# Shaping an antibody against a Priestia DUF5776 domain

The surface this antibody Fv covers is mostly beta strand, with a short loop beside it. Valines and an isoleucine offer greasy footholds among polar side chains and exposed backbone. The target is a DUF5776 domain-containing protein from Priestia, and the sequence may represent just one domain.

Target: MGTVKVLVDDLLYYNKKDWNAKVGKAKKDNVLTVVSKIKVKSAYIYELISGMYITAATKFLKFTSK

Starting design: VH: QVQLVQSGAEVKKPGASVKVSCKASGYTSTEQLIHWVRQAPGQRLEWMGWIIVQIGVPRYSQKFQDRVTITRDTSTTTAYMELSSLRSEDTAVYYCALYQESETRGFTSIWGQGTMVTVSS VL: DIVMTQSPDSLAVSLGERATINCKSSQSLYRSSYSKNFLAWYQQKPGQPPNLLIYWASNRASGVPDRFSGSGSGTDFTLTISSLQAEDVAVYYCHQFYGGTSTFGGGTKVEIK

Here is the predicted structure of the unmutated complex.
């Protein structure tokens, strides 16, 4: 699907499709590989190649398609 | 290019623990996974778990989740795998492997040299 | 966990002939959103770590000779060595990395007949 560059100092990682399942943080300028975009309730999330999840909100990320 | 150097061979008794290190020449800002894979003599490759280098979050295979701990230290660019409650069937070569995808080289898989762990009474 | 089944367990092939190795997964490794099968092939020679041959089911890794090719999609995958060379004597593993975990097939030992 593509990559995202983190635009904020601490981007939350989740190990489930649930905002309460925070497991860590990525740093600004980290580049993460996105394998899918999933709708959860009223929001979109990205699934990473690592099997983790992050927000798809564009104010936190710059997406580049492959 | 990234290189992985593992700690030296270990001989352990049943019931002990072992901690194998995997020093990378450096980490990048791009997401990298360090996998741990073992191979008993003459046997198949067996995946134990991985860690996301950038955030320090591991995942484990169901078989090993009760006995394995995978960590990393960003200041030394070193990942660690600790296996507890050792038994004779844990005798194997233990590998670390770095997986990443890049625009210029595609998907890459870089392996350490392996660490022999022998468990004997 | 996704089960990976390789066949055959061993294979003897004459120099210059075709070797074919099959791998079957217990569930699909294809992600339509990424347009990739999350499957790789590795070669391992005695006393050495595994070496990546094929990623995304069909992409040849850098430096891998073009006699190696990968094919298949979903649950059924094939590694083909079109003209076996002496240096190709090794054990070959398929490897899935779908969904944040990983599993290896049981391996296929390739020998010269």
């Amino acid at each position: 699907m593509g990559t995202v560059k983190v635009l904020v100092d601490d981007l939350l990682y989740y190990n489930k499709k649930d905002w309460n399942a925070k497991v860590g943080k990525a740093k600004k300028d980290n580049v993460l590989t996105v394998v899918s975009k999933i709708k959860v309730k009223s929001a979109y999330i990205y699934e990473l190649i690592s099997g983790m999840y992050i927000t798809a909100a564009t104010k936190f990320l710059k997406f580049t398609s492959k | 290019q990234v290189q992985l150097v593992q700690s030296g061979a270990e001989v352990k008794k049943p019931g002990a623990s072992v901690k194998v290190s995997c020093k990378a020449s450096g980490y990048t800002s791009t997401e990298q996974l360090i996998h741990w894979v073992r191979q008993a003599p003459g046997q198949r490759l067996e995946w134990m778990g991985w860690i996301i280098v950038q955030i320090g979050v591991p995942r484990y295979s169901q078989k090993f989740q009760d006995r394995v701990t995978i960590t990393r230290d960003t200041s030394t660019t070193t990942a660690y795998m600790e296996l507890s409650s050792l038994r004779s069937e844990d005798t194997a070569v233990y590998y670390c492997a770095l997986y990443q995808e890049s625009e210029t080289r595609g998907f890459t898989s870089i392996w350490g040299q392996g660490t022999m762990v022998t468990v004997s009474s | 966990d996704i089960v990976m089944t390789q066949s055959p367990d061993s294979l003897a092939v004459s120099l210059g002939e075709r070797a074919t190795i099959n791998c079957k997964s217990s569930q699909s490794l294809y992600r339509s959103s990424y347009s990739k099968n999350f499957l790789a092939w590795y070669q391992q020679k005695p006393g050495q770590p595994p070496n990546l041959l094929i990623y995304w089911a069909s992409n040849r890794a850098s430096g891998v000779p073009d006699r190696f090719s990968g094919s298949g999609s979903g649950t059924d995958f094939t590694l083909t060595i079109s003209s076996l060379q002496a240096e190709d004597v090794a054990v070959y593993y398929c490897h899935q990395f779908y969904g944040g975990t990983s599993t290896f097939g049981g391996g296929t030992k390739v020998e010269i007949k």

All structures and outcomes here are predictions, with no experiment behind them. Numbering runs sequentially along each chain, rather than following an antibody scheme. Each variant is built on and compared with the template, the best design so far.

## 1. Heavy-chain S29A + light-chain G100A

The predicted effect is strongly negative. In the template, heavy-chain S29 in CDR-H1 hydrogen-bonds through its backbone to target N30 and V31, while light-chain G100 in CDR-L3 grazes target S50 and G51. The variant cannot be placed reliably. Alanine retains the backbone bonding groups, so altered loop shape or crowding may be responsible.

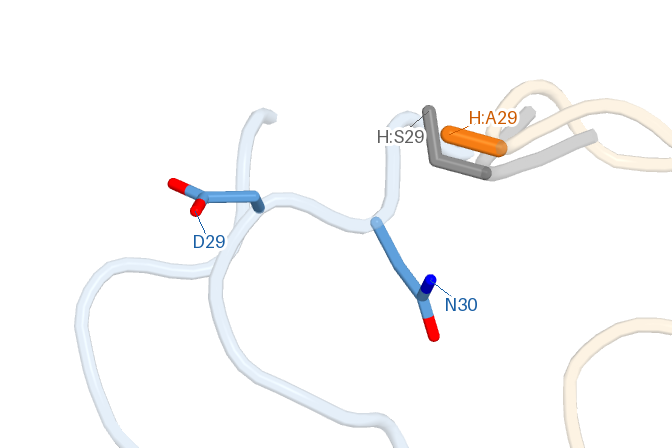
Heavy-chain S29A near target D29 and N30, with the old side chain gray, the new one orange and target residues blue. The close-ups each come from a single predicted structure, whose polar contacts are dashed; the text follows the consensus of the predictions, so the two can differ.

## 2. Heavy-chain T30H + light-chain R31K

The modelled interface improves. Heavy-chain T30 hardly reaches target V31, whereas histidine rests against it. In CDR-L1, lysine preserves arginine's contact with target V35 and its salt bridge to target E47. The added histidine contact is a plausible explanation, though neither replacement is tested alone. Both enter the template.

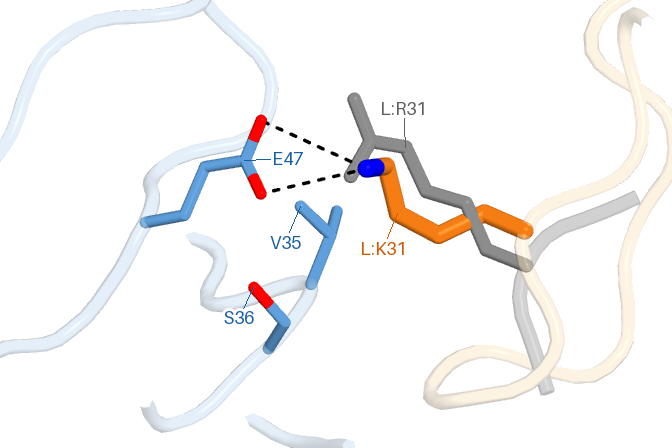
Light-chain R31K beside target V35, S36 and E47.

## 3. Heavy-chain E31D + I55S + light-chain S33Y + G100L

Here the modelled interface deteriorates sharply, leaving no dependable pose. Heavy-chain E31 normally hydrogen-bonds to target Y13, S50 and V31, and heavy-chain I55 covers target Y13, K25 and A26. Aspartate shortens the reach of one, and serine strips hydrophobic surface from the other. The light-chain replacements add bulk beside target S36 and S50. Any of these could contribute.

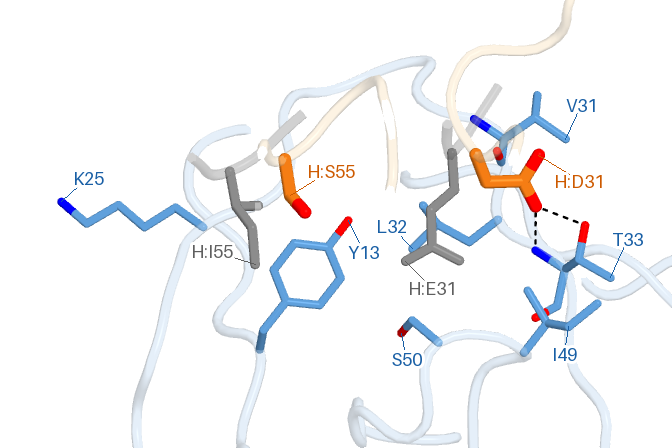
Heavy-chain E31D + I55S with target Y13, K25, V31 and S50 among the surrounding residues.

## 4. Heavy-chain R59L + light-chain W56L

The predicted effect is neutral, and the template stays. Heavy-chain position 59 in CDR-H2 gives up its contact with target M52, while light-chain position 56 in CDR-L2 trades target I49 for M1. Other contacts shift too, with heavy-chain L33 meeting target S50 and heavy-chain E31 losing its bond there. Gains and losses may cancel.

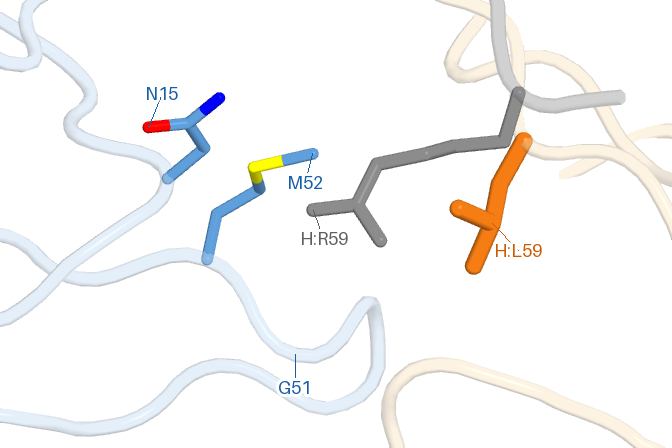
Heavy-chain R59L near target N15, G51 and M52.

## 5. Heavy-chain H30L + V57I

This pair has a large negative predicted effect. Leucine still touches target V31, and isoleucine extends the contact with target V23 to G24. Elsewhere, heavy-chain E31 loses its hydrogen bond to target S50, and the light chain loses contacts with target T33 and I49. Similar losses accompany the neutral fourth variant, so they do not fully explain this drop.

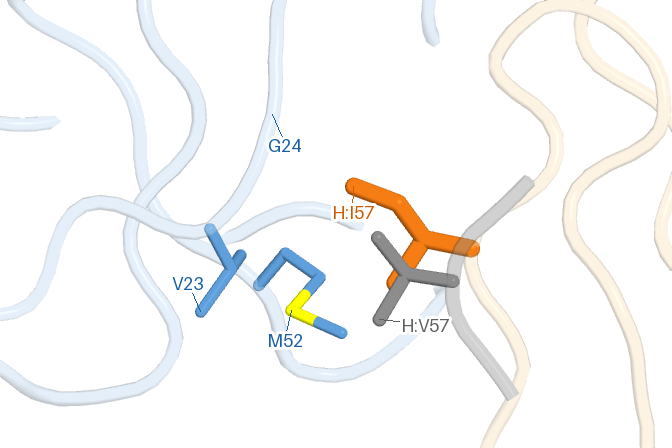
Heavy-chain V57I beside target V23, G24 and M52.

## 6. Light-chain S33Q

The predicted effect is positive, and glutamine is carried forward. Serine in this CDR-L1 position touches target S36 and hydrogen-bonds to the backbone of target V35. Glutamine keeps the S36 contact and exchanges that bond for bonds to the backbones of target K37 and M1, also leaning against M1. A longer polar residue seems able to engage more of this edge.

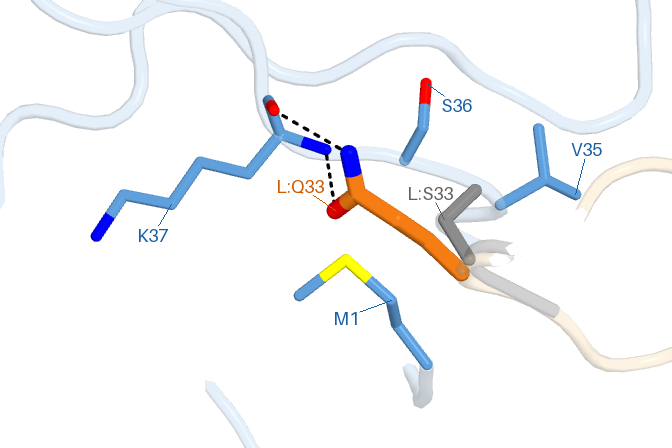
Light-chain S33Q among target M1, V35, S36 and K37.

## 7. Light-chain K31D

With this single replacement, the modelled interface deteriorates severely. Lysine lies against target V35 and pairs with target E47, but the aspartate variant has no trustworthy pose. A short acid facing a glutamate probably turns attraction into repulsion and sacrifices the hydrocarbon contact too. That fits the salt bridge being made by both arginine and lysine.

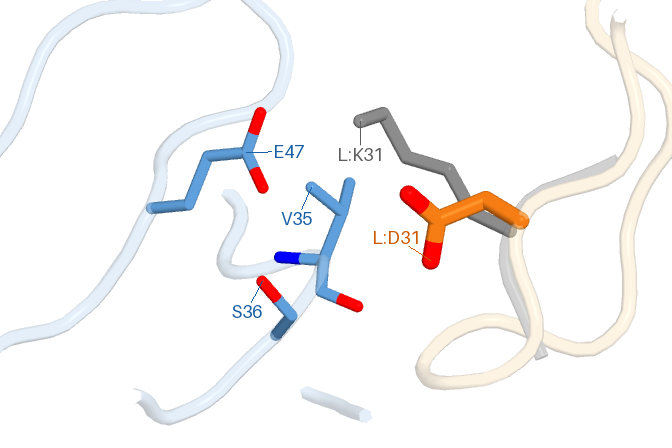
Light-chain K31D, laid onto the earlier design's pose, near target V35, S36 and E47.

## 8. Heavy-chain R59Y

The predicted effect is heavily negative. In this template, arginine hydrogen-bonds to target N15 and the backbone of G51, and lies against M52. With tyrosine, the antibody's position becomes uncertain. Since leucine is tolerated here in the fourth variant, losing arginine may be only part of the story, and a broad, rigid ring may fit poorly.

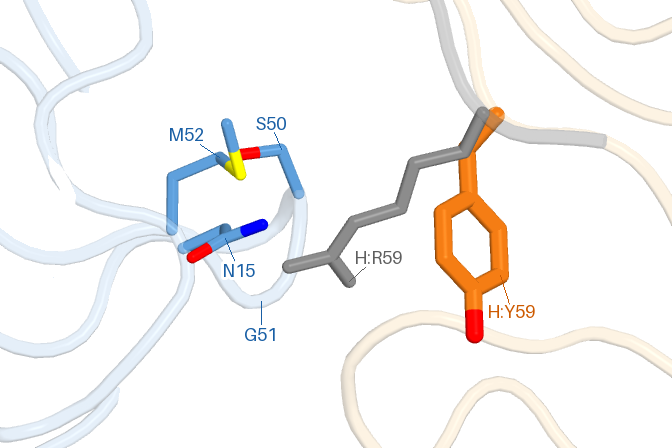
Heavy-chain R59Y near target N15, S50, G51 and M52.

## 9. Light-chain F38L

The modelled interface deteriorates. Phenylalanine in CDR-L1 rests on target V35, while leucine makes no consistent target contact. Light-chain contacts with target M1 and I49 also disappear, although heavy-chain E101 gains a hydrogen bond to target T33. The smaller side chain probably falls short of the valine.

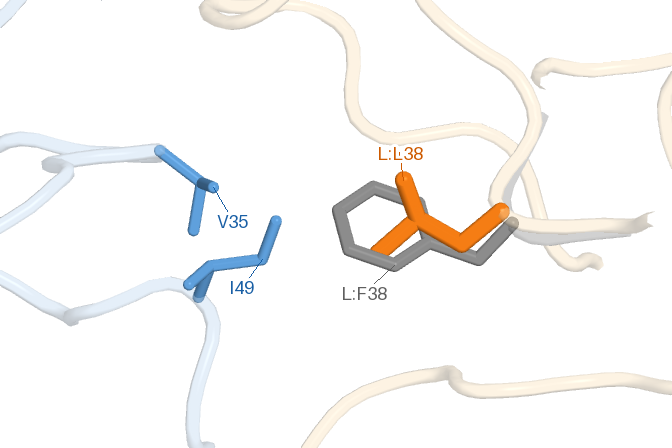
Light-chain F38L near target V35 and I49.

## 10. Heavy-chain H30T + I55V + E101V + light-chain Q33S

Together these have a strongly negative predicted effect, and no reliable pose emerges. Two replacements restore starting residues, undoing changes that brought contacts with target V31, M1 and K37. Valine trims the side chain covering target Y13, K25 and A26, and also replaces a CDR-H3 glutamate that only skims target T33 and I49. Their individual costs cannot be separated.

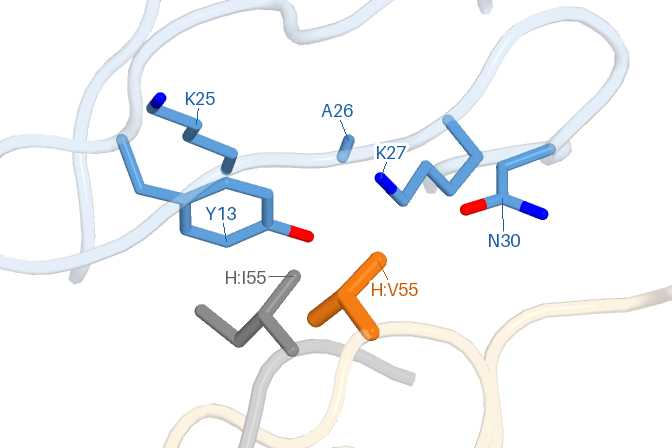
Heavy-chain I55V beside target Y13, K25 and A26.

## 11. Heavy-chain S29M + I55L

The modelled interface deteriorates greatly, with no settled placement of the antibody. Methionine adds bulk where serine pairs backbone to backbone with target V31. Leucine keeps isoleucine's size but moves the branch that faces target Y13, K25 and A26. Either position may be sensitive to shape.

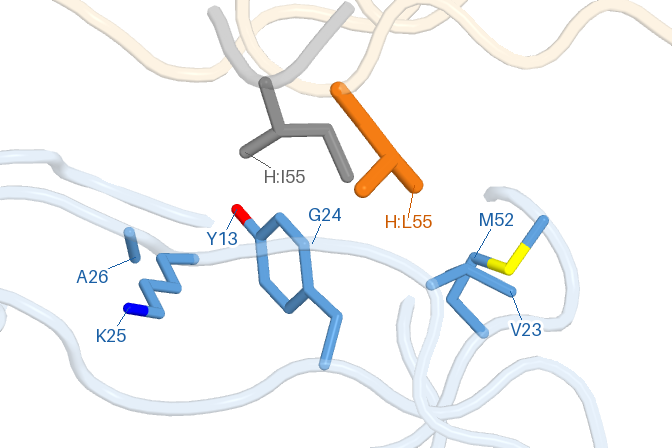
Heavy-chain S29M's partner replacement, I55L, near target Y13, K25 and A26.

## 12. Light-chain F38Y + G99A

The predicted effect is large and negative. Tyrosine retains the contact with target V35. Glycine in CDR-L3 brushes target I49, S50 and G51, while alanine brushes E47 and G51. Heavy-chain R59 also leaves target M52, and light-chain Q33 leaves target M1. The added hydroxyl or methyl may disturb the fit, but these contacts do not tell us which.

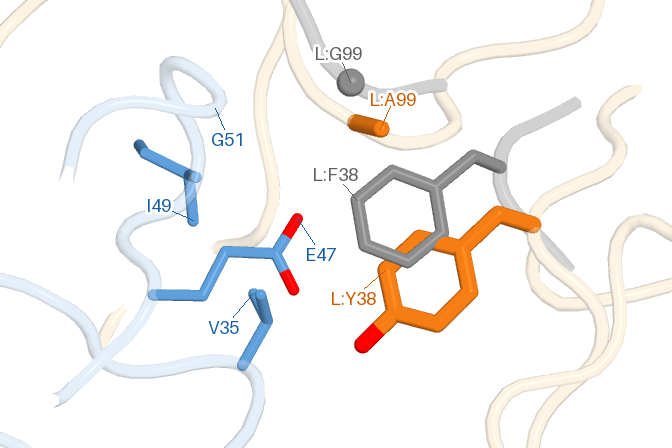
Light-chain F38Y + G99A with target V35, E47, I49 and G51.

## 13. Light-chain G100S

For this replacement the predicted effect is negative. Serine, like glycine, makes only glancing contact with target S50 and G51, and heavy-chain L33 loses its contact with S50. Glycine may supply a backbone shape or clearance that other residues cannot, consistent with the alanine and leucine combinations above.

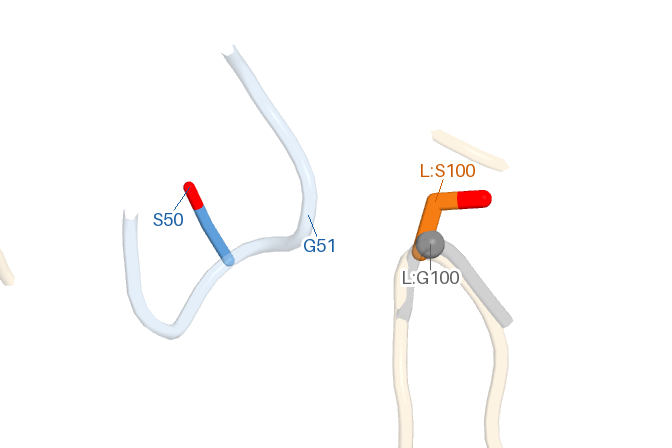
Light-chain G100S beside target S50 and G51.

## 14. Heavy-chain L33A + I52N + light-chain Q33S + G100Q

The modelled interface deteriorates drastically, and the pose is unresolved. In the template, heavy-chain L33 touches target S50, and heavy-chain I52 covers target Y13, S50 and M52. Alanine and asparagine reduce that hydrophobic cover. The light chain meanwhile loses its reach toward target K37 and another side chain displaces its G100, so several causes are possible.

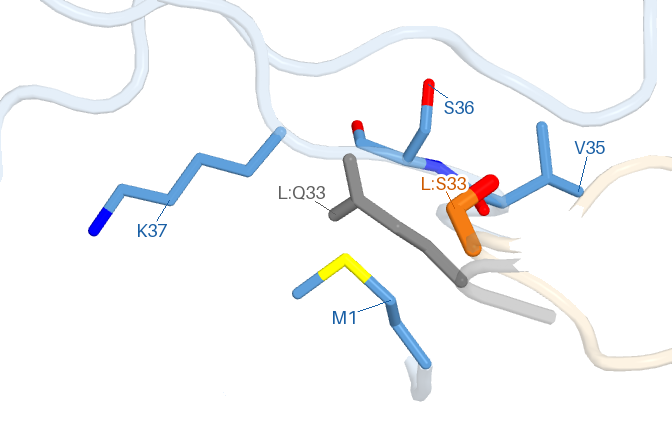
Light-chain Q33S, laid onto the earlier design's pose, near target M1, V35, S36 and K37.

## 15. Heavy-chain W50L + F107G + light-chain Q33D + Y34M

The modelled interface improves, and all four replacements join the template. Light-chain D33 loses glutamine's backbone bond to target M1, keeps the bond to K37 and adds one to S36. Light-chain M34 touches target M1 and V35, where tyrosine touches T33 and V35. Heavy-chain position 50 lets go of target S50, and position 107 has no lasting contact before or after.

Heavy-chain E31 and Y99 now hydrogen-bond to target T33, and heavy-chain R59 to the backbone of target S50, while some contacts with target Y13, V23 and I49 go. Smaller side chains may let the antibody settle differently, but no single replacement can claim the gain.

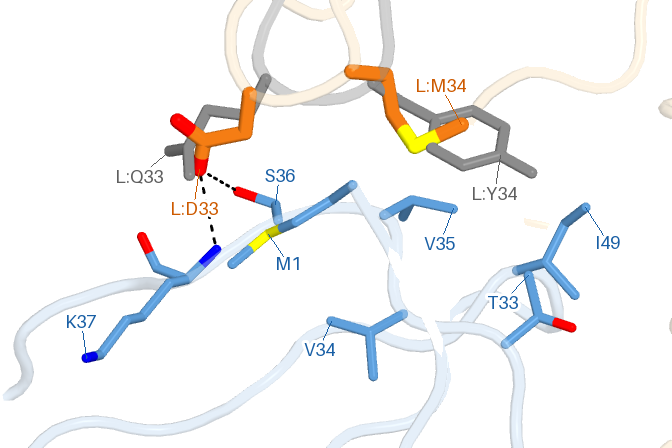
Light-chain Q33D + Y34M with target M1, T33, V35, S36 and K37.

## 16. Heavy-chain T108L

The predicted effect is positive, and leucine is kept. Neither residue at this CDR-H3 position contacts the target consistently, so direct contacts do not explain the gain. Leucine might support the loop from within the antibody.

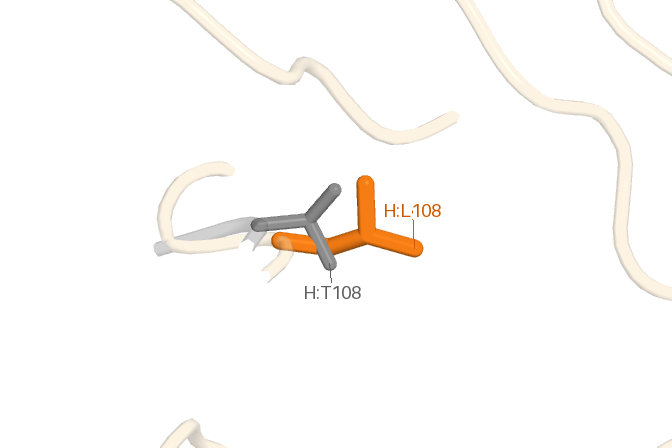
Heavy-chain T108L, with no target residue close enough to be drawn.

## The resulting design

The last variant is the best overall, with a confidently modelled interface that is far better than the starting one. It carries heavy-chain T30H + W50L + F107G + T108L and light-chain R31K + S33D + Y34M.

Final design: VH: QVQLVQSGAEVKKPGASVKVSCKASGYTSHEQLIHWVRQAPGQRLEWMGLIIVQIGVPRYSQKFQDRVTITRDTSTTTAYMELSSLRSEDTAVYYCALYQESETRGGLSIWGQGTMVTVSS VL: DIVMTQSPDSLAVSLGERATINCKSSQSLYKSDMSKNFLAWYQQKPGQPPNLLIYWASNRASGVPDRFSGSGSGTDFTLTISSLQAEDVAVYYCHQFYGGTSTFGGGTKVEIK

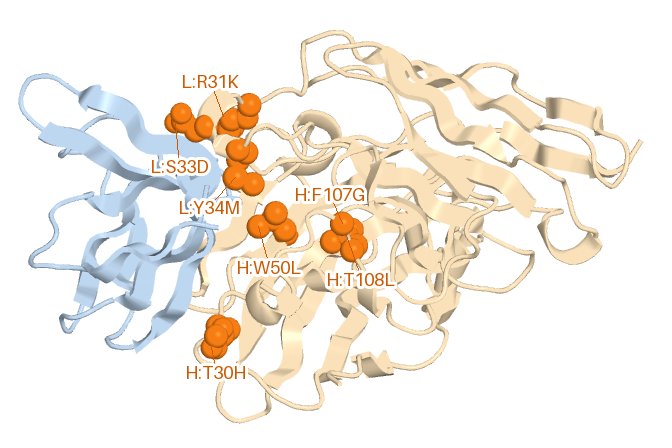
The whole final complex, with the target pale blue, the binder pale orange and side chains that differ from the start as orange spheres.

## What this target wants

On the light chain, the predictions favor a long, positive residue at 31 facing target E47, phenylalanine at 38 against target V35, and a polar residue at 33 that reaches the backbone of target K37. Methionine at 34 fits between target M1 and V35.

On the heavy chain, the favored arrangement has S29, H30 and E31 along target V31 to T33, with Y99 also bonding to T33. Hydrophobic L33, I52 and I55 cover the region around target S50, M52 and Y13, with R59 alongside. Support for these residues comes mostly from contacts and combined replacements.

The predictions argue most directly against an acid at light-chain 31, leucine at light-chain 38, tyrosine at heavy-chain 59 and a side chain at light-chain 100. Every combination altering heavy-chain S29 or I55 also fares poorly, so both are best left in place.